# Substitutions in a nanobody against an Asticcacaulis DUF2141 protein

The target was a DUF2141 domain-containing protein from Asticcacaulis.

Target sequence: MLSLAAAALMFAAQPGTVTVQFTSLTPDKGTVMVQLCEAAEFSTFTCRRRQGIAVKGNTVTATFDNIPAGRYAVTAFQDENNDGRLARNLMGVPTEPWAFSGKPEFLMGPPSFDSVAIDVPATGKSLSLKMQK

Starting nanobody, numbered sequentially along the chain: QVKLEESGGGLVQAGRSLRLSCAASEHISSIDLMGWFRQAPGKERESVAVIYWDDGDSSYADSVKGRFTISRDNAKKTLYLQMNSLKPEDTAVYYCAAIEGEFSLFSSWGQGTQVTVSS

Co-folded model of the target and the binder:
């Protein structure tokens, strides 16, 4: 008997905190590799705030603490075989689940920071991202 | 803006070898995957081989397995294709291509180098 208010508190924003729920994962397989990127580090896709979270079930939640107010991008993929990278076929197309915040543009190379950036207020940010394949 | 430049193509007799090179410009901030593609006259462009830049893990089209070897030199930012036991059906323009960044597609392409294998 969980009230709607109690369920909302499980995902409510907290000051200095960014919480991201990833859904539609391949169940019980591998690790979600997630990054929270500032604009200056986004072009390298090697952001200092990183986590790997083992997948249990089909949903994973990542929490980043001590996050100043600002603009950030979330990137993630499900590393199904734990080799540390996003798997691709011979045409270079990803074959593992992935997600970005925002509305990424894949057609002309890496998405721009502006296309994927979210605003994180001092009060914190919570969001849910559905993995794509 | 990645600049890729192929070299090493030419005319060669069937059964012989060629080694292609692809120099990537210093302006590449990161490379996730590189590959060789080819296009014969009147045919669609096809993937020949790809290599992950960090650890050298590679994959090949069935038509070239056992004959071609893809490799790279991280320090020189150079991709190679060793083509052994060449056949007339390997005749094509060979293109080098790169994926920059972990979430992009092949978006950087070289101008191509002609390989012609005579019978």
């Amino acid at each position: 008997m969980l009230s709607l208010a109690a369920a909302a508190l499980m995902f409510a924003a907290q000051p200095g905190t960014v919480t991201v729920q990833f859904t539609s994962l391949t169940p019980d397989k591998g690790t979600v590799m997630v990054q929270l990127c500032e604009a200056a580090e986004f072009s390298t896709f090697t952001c200092r705030r990183r986590q790997g979270i083992a997948v249990k079930g089909n949903t994973v939640t990542a929490t980043f603490d001590n996050i100043p107010a600002g603009r950030y991008a979330v990137t993630a993929f499900q590393d199904e075989n734990n080799d540390g990278r996003l798997a691709r076929n011979l045409m270079g197309v990803p074959t593992e689940p992935w997600a970005f915040s925002g509305k990424p543009e894949f057609l002309m190379g890496p998405p721009s920071f502006d296309s994927v950036a979210i605003d994180v207020p001092a009060t914190g940010k919570s969001l849910s991202l559905k993995m794509q394949k | 803006q990645v600049k890729l430049e192929e070299s090493g193509g030419g005319l060669v007799q069937a059964g012989r070898s060629l080694r292609l090179s692809c120099a990537a410009s210093e302006h590449i901030s990161s490379i996730d995957l590189m590959g060789w593609f080819r296009q014969a006259p009147g045919k669609e462009r096809e993937s020949v081989a790809v290599i992950y830049w960090d650890d050298g893990d590679s994959s090949y089209a069935d038509s070239v397995k056992g004959r071609f070897t893809i490799s790279r030199d991280n320090a020189k930012k150079t991709l190679y294709l060793q083509m052994n036991s060449l056949k007339p059906e390997d005749t094509a323009v060979y293109y080098c291509a790169a994926i920059e960044g972990e979430f992009s597609l092949f978006s950087s392409w070289g101008q191509g180098t002609q390989v012609t294998v005579s019978s």

All structures and effects on binding were computed with a model rather than measured.

## Asp54Glu and Leu105His

Pairing Asp54Glu in CDR2 with Leu105His in CDR3 was predicted to be strongly deleterious. Asp54 had only grazed target Arg85, while Leu105 had lightly touched target Gly92, Val93, Pro94 and Phe106. A polar histidine may have suited that nonpolar patch poorly, but the variant could not be placed reliably on the target, and neither substitution was tested alone. The starting design remained the baseline.

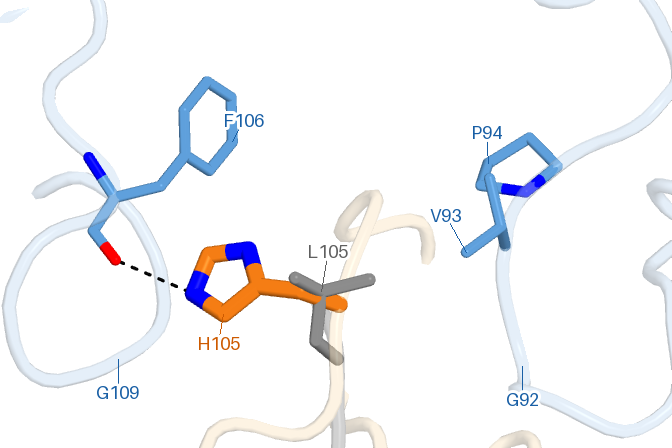
Leu105His near target Gly92, Val93, Pro94 and Phe106, with the old side chain in gray, the new one in orange and target residues in blue. The close-ups each come from a single predicted structure, whose polar contacts are dashed; the text goes by what most predictions agree on, which may be fewer bonds.

## Tyr52Glu and Glu100Met

The variant with Tyr52Glu in CDR2 and Glu100Met in CDR3 was predicted to bind far worse and was dropped. Tyr52 had rested against target Arg85 and hydrogen-bonded to the backbone of target Arg88, whereas Glu100 had no consistent partner. No dependable binding mode emerged. Losing the tyrosine seemed the likelier cause, since glutamate has neither its flat ring nor its reach.

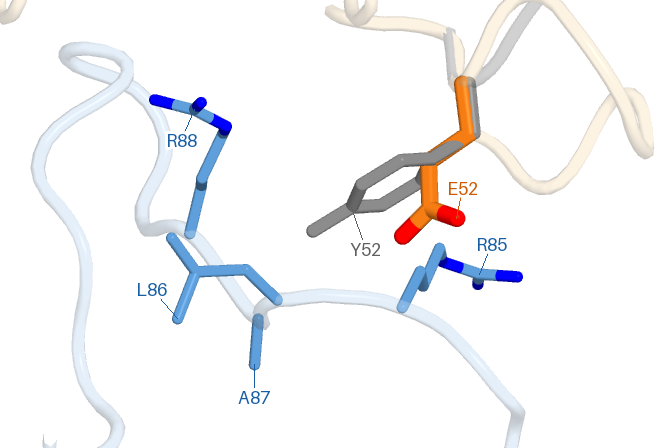
Tyr52Glu beside target Arg85, Leu86, Ala87 and Arg88, with the variant superimposed on the earlier pose.

## Glu102Gln

Glu102Gln in CDR3 was predicted to be beneficial and became the baseline. Both residues lay against target Phe77 and made a backbone hydrogen bond to target Arg88, so the contacts did not explain the gain. Glutamine keeps glutamate's shape without its charge, which may have lowered the cost of shedding water beside an aromatic ring.

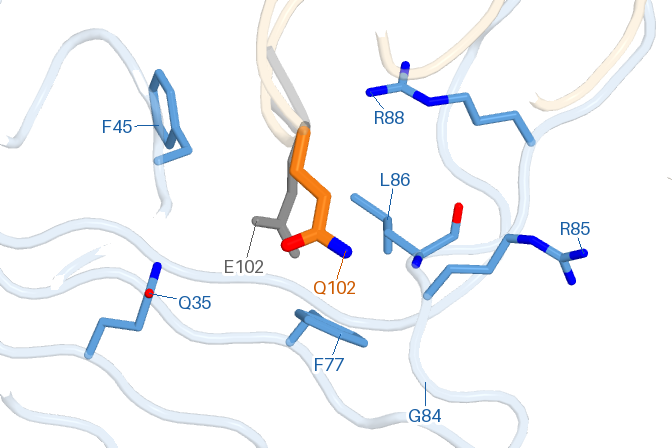
Glu102Gln among target Phe77, Gly84, Leu86 and Arg88.

## Leu33Phe, Ile99Glu, Phe103Tyr and Ser104Ile

The calculation strongly disfavored Leu33Phe in CDR1 combined with Ile99Glu, Phe103Tyr and Ser104Ile in CDR3. In the baseline, Leu33, Ile99 and the backbone of Ser104 all met target Arg88. Phe103 sat in a largely hydrophobic patch that included target Phe45, Phe77, Leu86 and Phe100.

Extra bulk, a new charge or a buried hydroxyl could each have upset this arrangement. The variant gave no trustworthy complex to inspect, and none of its substitutions was kept.

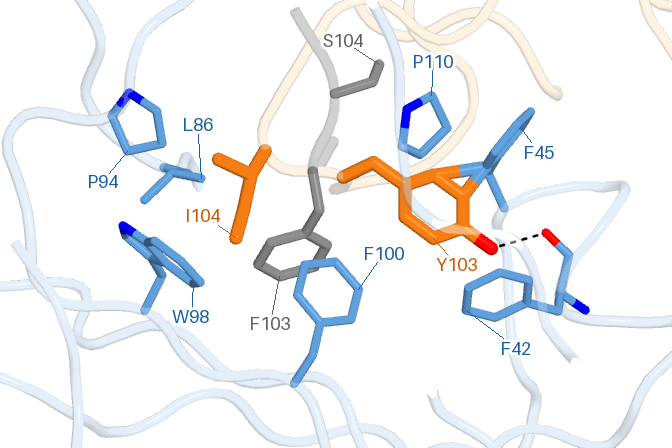
Phe103Tyr and Ser104Ile with target Phe45, Leu86, Trp98, Phe100 and Pro110.

## Asp54Asn and Gln102Met

With Asp54Asn in CDR2 and Gln102Met in CDR3, the nanobody was predicted to bind more tightly. Position 54 gave up its faint contact with target Arg85. Met102 preserved the contacts with target Phe77 and Arg88 and also reached target Leu86, a natural partner for a flexible, nonpolar side chain. That packing may have helped, although its effect could not be separated from that of Asn54. Both substitutions entered the baseline.

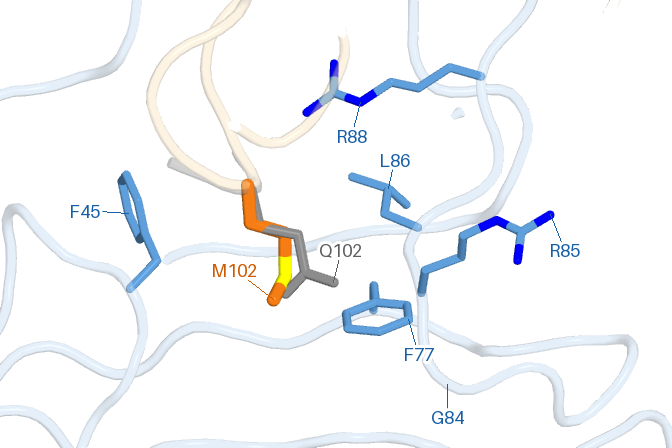
Gln102Met alongside target Phe77, Leu86 and Arg88.

## Phe106Trp

On its own, Phe106Trp in CDR3 was inferior by the score. The binder's phenylalanine had leaned on target Met91 and Gly92. Tryptophan kept the Gly92 contact but exchanged packing against Met91 for a hydrogen bond to its backbone. Elsewhere, binder Leu33, Phe37 and Phe103 lost touch with target Arg88, Met91 and Thr75, respectively. In this setting the larger ring apparently cost more packing than its hydrogen bond repaid, and the baseline stood.

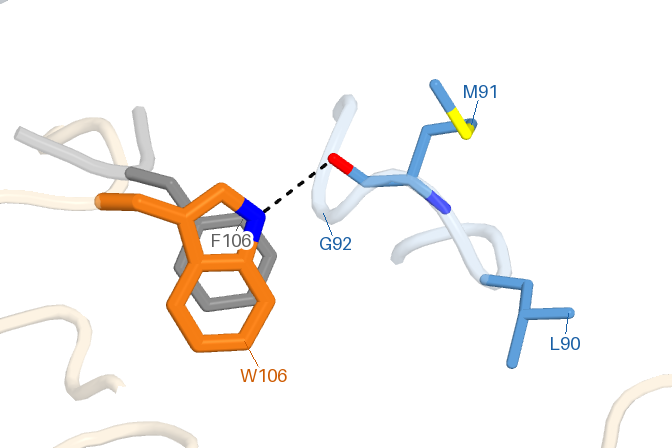
Binder Phe106Trp next to target Leu90, Met91 and Gly92.

## Ser30Asn, Ile31Leu, Tyr52Phe and Met102His

A variant carrying Ser30Asn and Ile31Leu in CDR1, Tyr52Phe in CDR2 and Met102His in CDR3 was predicted to bind far more weakly. Neither CDR1 residue had steadily engaged the target. Tyr52Phe removed the hydroxyl that probably bonded to the backbone of target Arg88, and Met102His put a rigid, polar ring where methionine had fitted against target Phe77 and Leu86. Either could have mattered, but the modelled complex was too uncertain to tell. The variant was discarded.

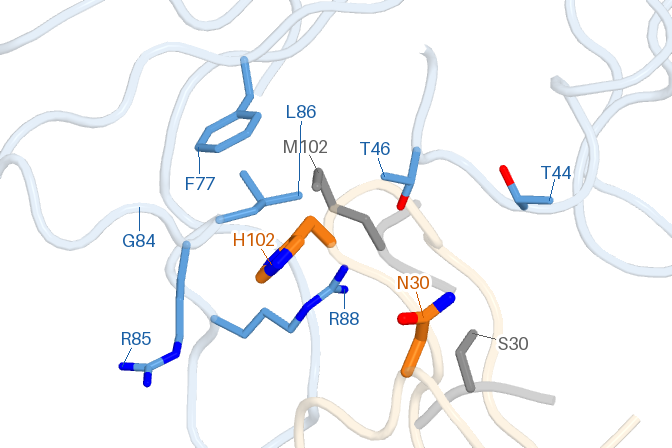
Met102His and Ser30Asn with target Thr44, Thr46, Phe77, Leu86 and Arg88.

## Asp55Gly, Ile99Ser, Glu100Arg and Met102Glu

Asp55Gly in CDR2, together with Ile99Ser, Glu100Arg and Met102Glu in CDR3, was far inferior by the score. The changes removed the carboxylate paired with target Arg85 and shortened a side chain that had touched target Arg88 and Gly92. They also reversed the charge at binder position 100 and returned an acid to position 102, where glutamine had been preferred to it. Several penalties may have accumulated. The model found no convincing placement, and the baseline was unchanged.

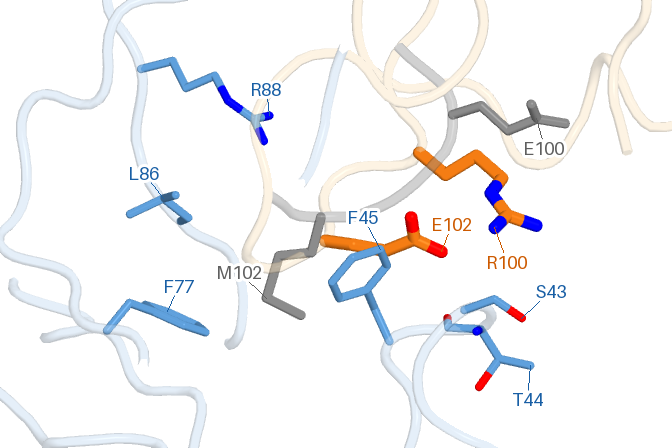
Met102Glu and Glu100Arg near target Thr44, Phe45, Phe77, Leu86 and Arg88.

## Glu100Gln and Phe106Trp

The CDR3 pair Glu100Gln and Phe106Trp was predicted to be deleterious and was not adopted. Position 100 made no lasting contact as either residue. Trp106 lay against target Met91 and Gly92 and hydrogen-bonded to the Met91 backbone, but the binder's framework Phe37 again lost its hold on that methionine. This suggested that tryptophan was an awkward fit at this spot on the target loop.

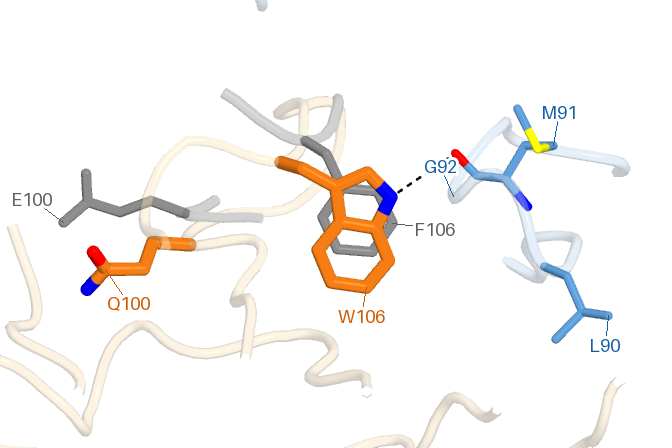
Binder Phe106Trp and Glu100Gln with target Leu90, Met91 and Gly92.

## Glu100Gln, Met102Gln, Phe106Trp and Ser107Phe

The CDR3 combination of Glu100Gln, Met102Gln, Phe106Trp and Ser107Phe was favored by the calculation and became the baseline. The nanobody shifted on the target. Where Ser107 had made no stable contact, Phe107 took over target Met91 and Gly92. Trp106 moved to a patch formed by target Phe45, Phe100, Phe106, Gly109, Pro110 and Pro111, whose aromatic and proline rings suit a broad indole.

Gln102 lost methionine's contact with target Leu86, kept those with Phe77 and Arg88, and added a hydrogen bond to the backbone of target Gly84. Gln100 only brushed target Thr44 and Phe45. Meanwhile, binder Phe103 left target Phe45 and Leu86 for Met33, Val34 and Gln35, and binder Ile99 parted from target Gly92.

Glu100Gln and Phe106Trp had been disfavored as a pair, so the reversal required Ser107Phe, Met102Gln or both. One plausible reading was that Phe107 filled the old aromatic site and freed tryptophan to occupy a roomier one.

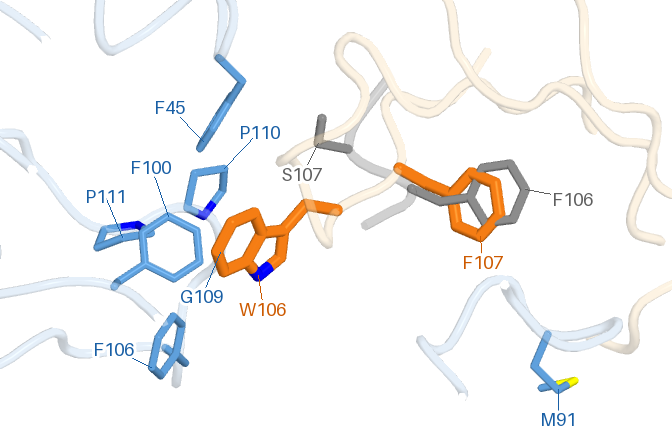
Binder Phe106Trp and Ser107Phe with target Phe45, Met91, Phe100, Phe106 and Pro110, the old binder superimposed on the new pose.

## Asp32Tyr

Asp32Tyr in CDR1 was predicted to make binding much weaker. Asp32 had formed a salt bridge with target Arg88, which a bulky, neutral tyrosine could not reproduce, and the variant had no well-defined position on the target. As a lone substitution, it pointed to a need for negative charge, small size or both. The baseline kept its aspartate.

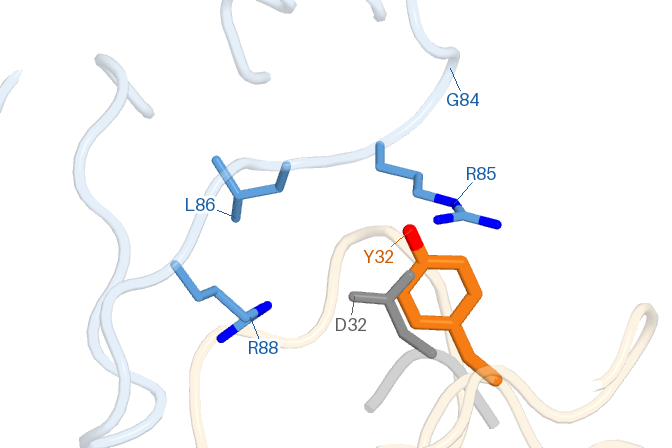
Asp32Tyr near target Gly84, Arg85, Leu86 and Arg88.

## Ile99Ser and Trp106Phe

Introducing Ile99Ser and Trp106Phe into CDR3 gave a variant predicted to bind far worse. Ile99 had pressed against target Arg88, and Trp106 had covered the aromatic and proline patch around target Phe100 and Pro110. Both replacements offered less nonpolar surface, which might explain why no reliable complex was found, though their shares of the loss were unknown. Neither was retained.

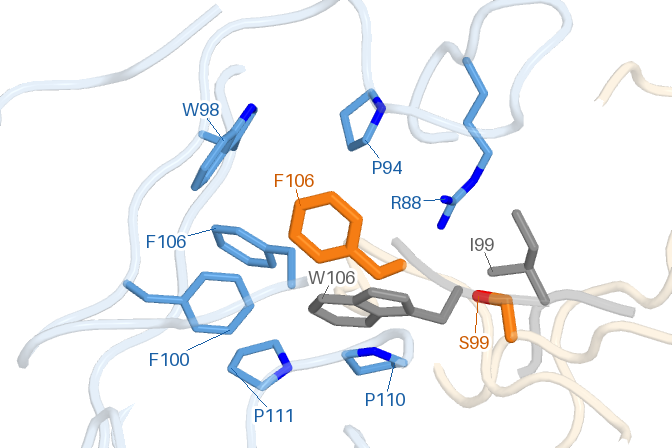
Binder Trp106Phe and Ile99Ser with target Arg88, Phe100, Phe106, Pro110 and Pro111.

## Ile99Leu

Ile99Leu in CDR3 was strongly disfavored by the calculation, so isoleucine stayed. Leucine matches it in size and is similarly hydrophobic, but branches one carbon farther from the backbone. Packing against target Arg88, or the shape of CDR3 itself, may have depended on that geometry. The variant's placement was too doubtful to confirm either idea.

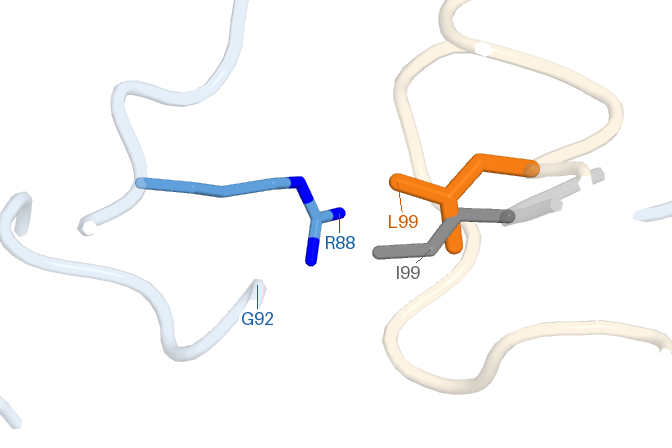
Ile99Leu beside target Arg88 and Gly92.

## Ser58Ala

Ser58Ala in CDR2 was predicted to be roughly neutral. Neither serine nor alanine made a persistent contact with the target, so the hydroxyl appeared to contribute little. The baseline retained serine.

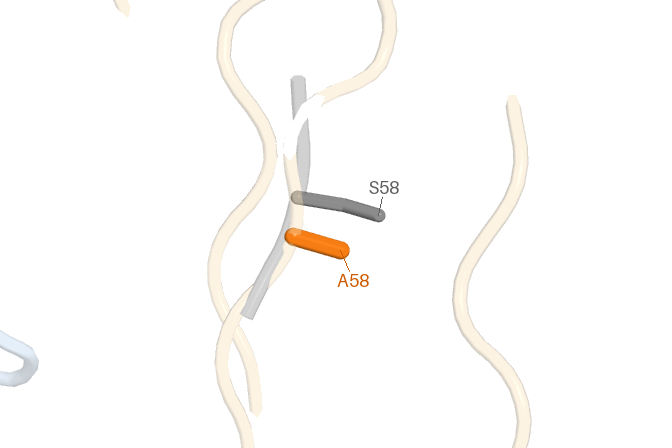
Ser58Ala, with no target residue close enough to be drawn.

## Asp57Ile, Ser59Ala, Phe103Leu and Leu105Ile

Combining Asp57Ile and Ser59Ala in CDR2 with Phe103Leu and Leu105Ile in CDR3 was predicted to be highly deleterious. Asp57 had formed a salt bridge with target Arg85, while Ser59 had only skimmed target Leu90. Phe103 had spanned the target strands at Met33 to Gln35 and Thr75 to Phe77, and Leu105 had nestled against target Pro94, Trp98 and Phe100. Losing a charge pair while reshaping hydrophobic contacts was probably too disruptive, but no single cause was isolated. The variant yielded no credible binding mode and was set aside.

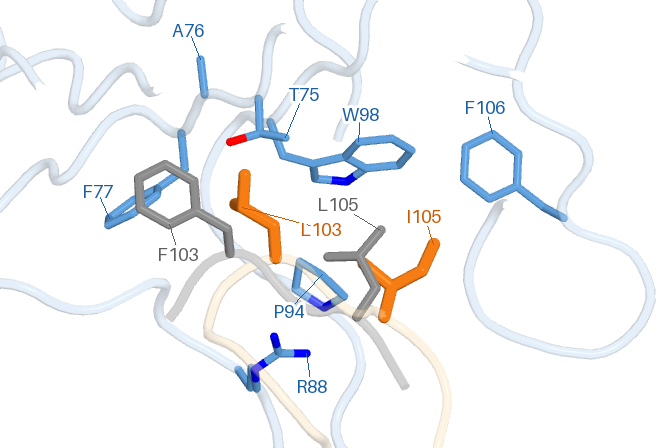
Phe103Leu and Leu105Ile with target Thr75, Ala76, Phe77, Pro94 and Trp98.

## The final design

The best design carried Asp54Asn, Glu100Gln, Glu102Gln, Phe106Trp and Ser107Phe relative to the start. It was predicted to bind far better than the starting nanobody, with moderate confidence in the modelled interface.

Final sequence: QVKLEESGGGLVQAGRSLRLSCAASEHISSIDLMGWFRQAPGKERESVAVIYWNDGDSSYADSVKGRFTISRDNAKKTLYLQMNSLKPEDTAVYYCAAIQGQFSLWFSWGQGTQVTVSS

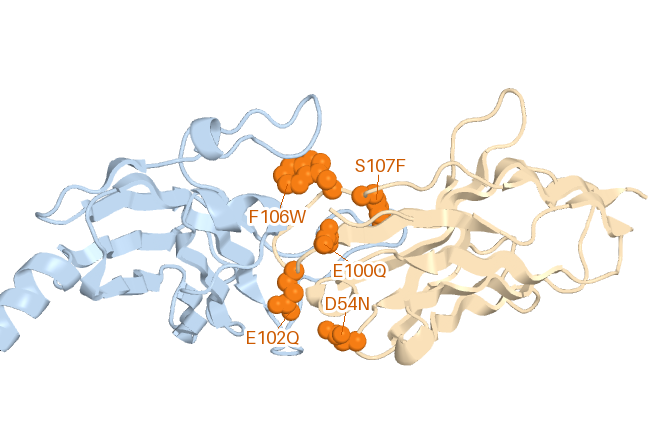
The final complex, with the target in pale blue, the binder in pale orange and side chains that differ from the start as orange spheres.

## What this target wants from a binder

The predictions favored a binder that gripped the target loop from Gly84 to Gly92 with both charge and shape. Acidic residues met its arginines: binder Asp32 paired with target Arg88, and binder Asp55 and Asp57 with target Arg85. The binder's Leu33, Tyr52 and Ile99 packed around those arginines, while its Ser47 and Val50, never varied, held target Leu90. Single substitutions gave the clearest support for aspartate at 32 and isoleucine at 99.

In CDR3, the predictions favored uncharged glutamine or methionine at 102, followed by a broad hydrophobic face. Binder Phe103 lay across the target strands, Leu105 met target Trp98, Trp106 covered the aromatic and proline patch, and Phe107 met target Met91 and Gly92.

The calculations argued against tryptophan at 106 without its accompanying changes, an acid at 102, tyrosine at 32 and even leucine at 99. Replacing binder Tyr52, Asp55, Asp57, Phe103 or Leu105 also looked risky, although that evidence came only from variants with multiple substitutions.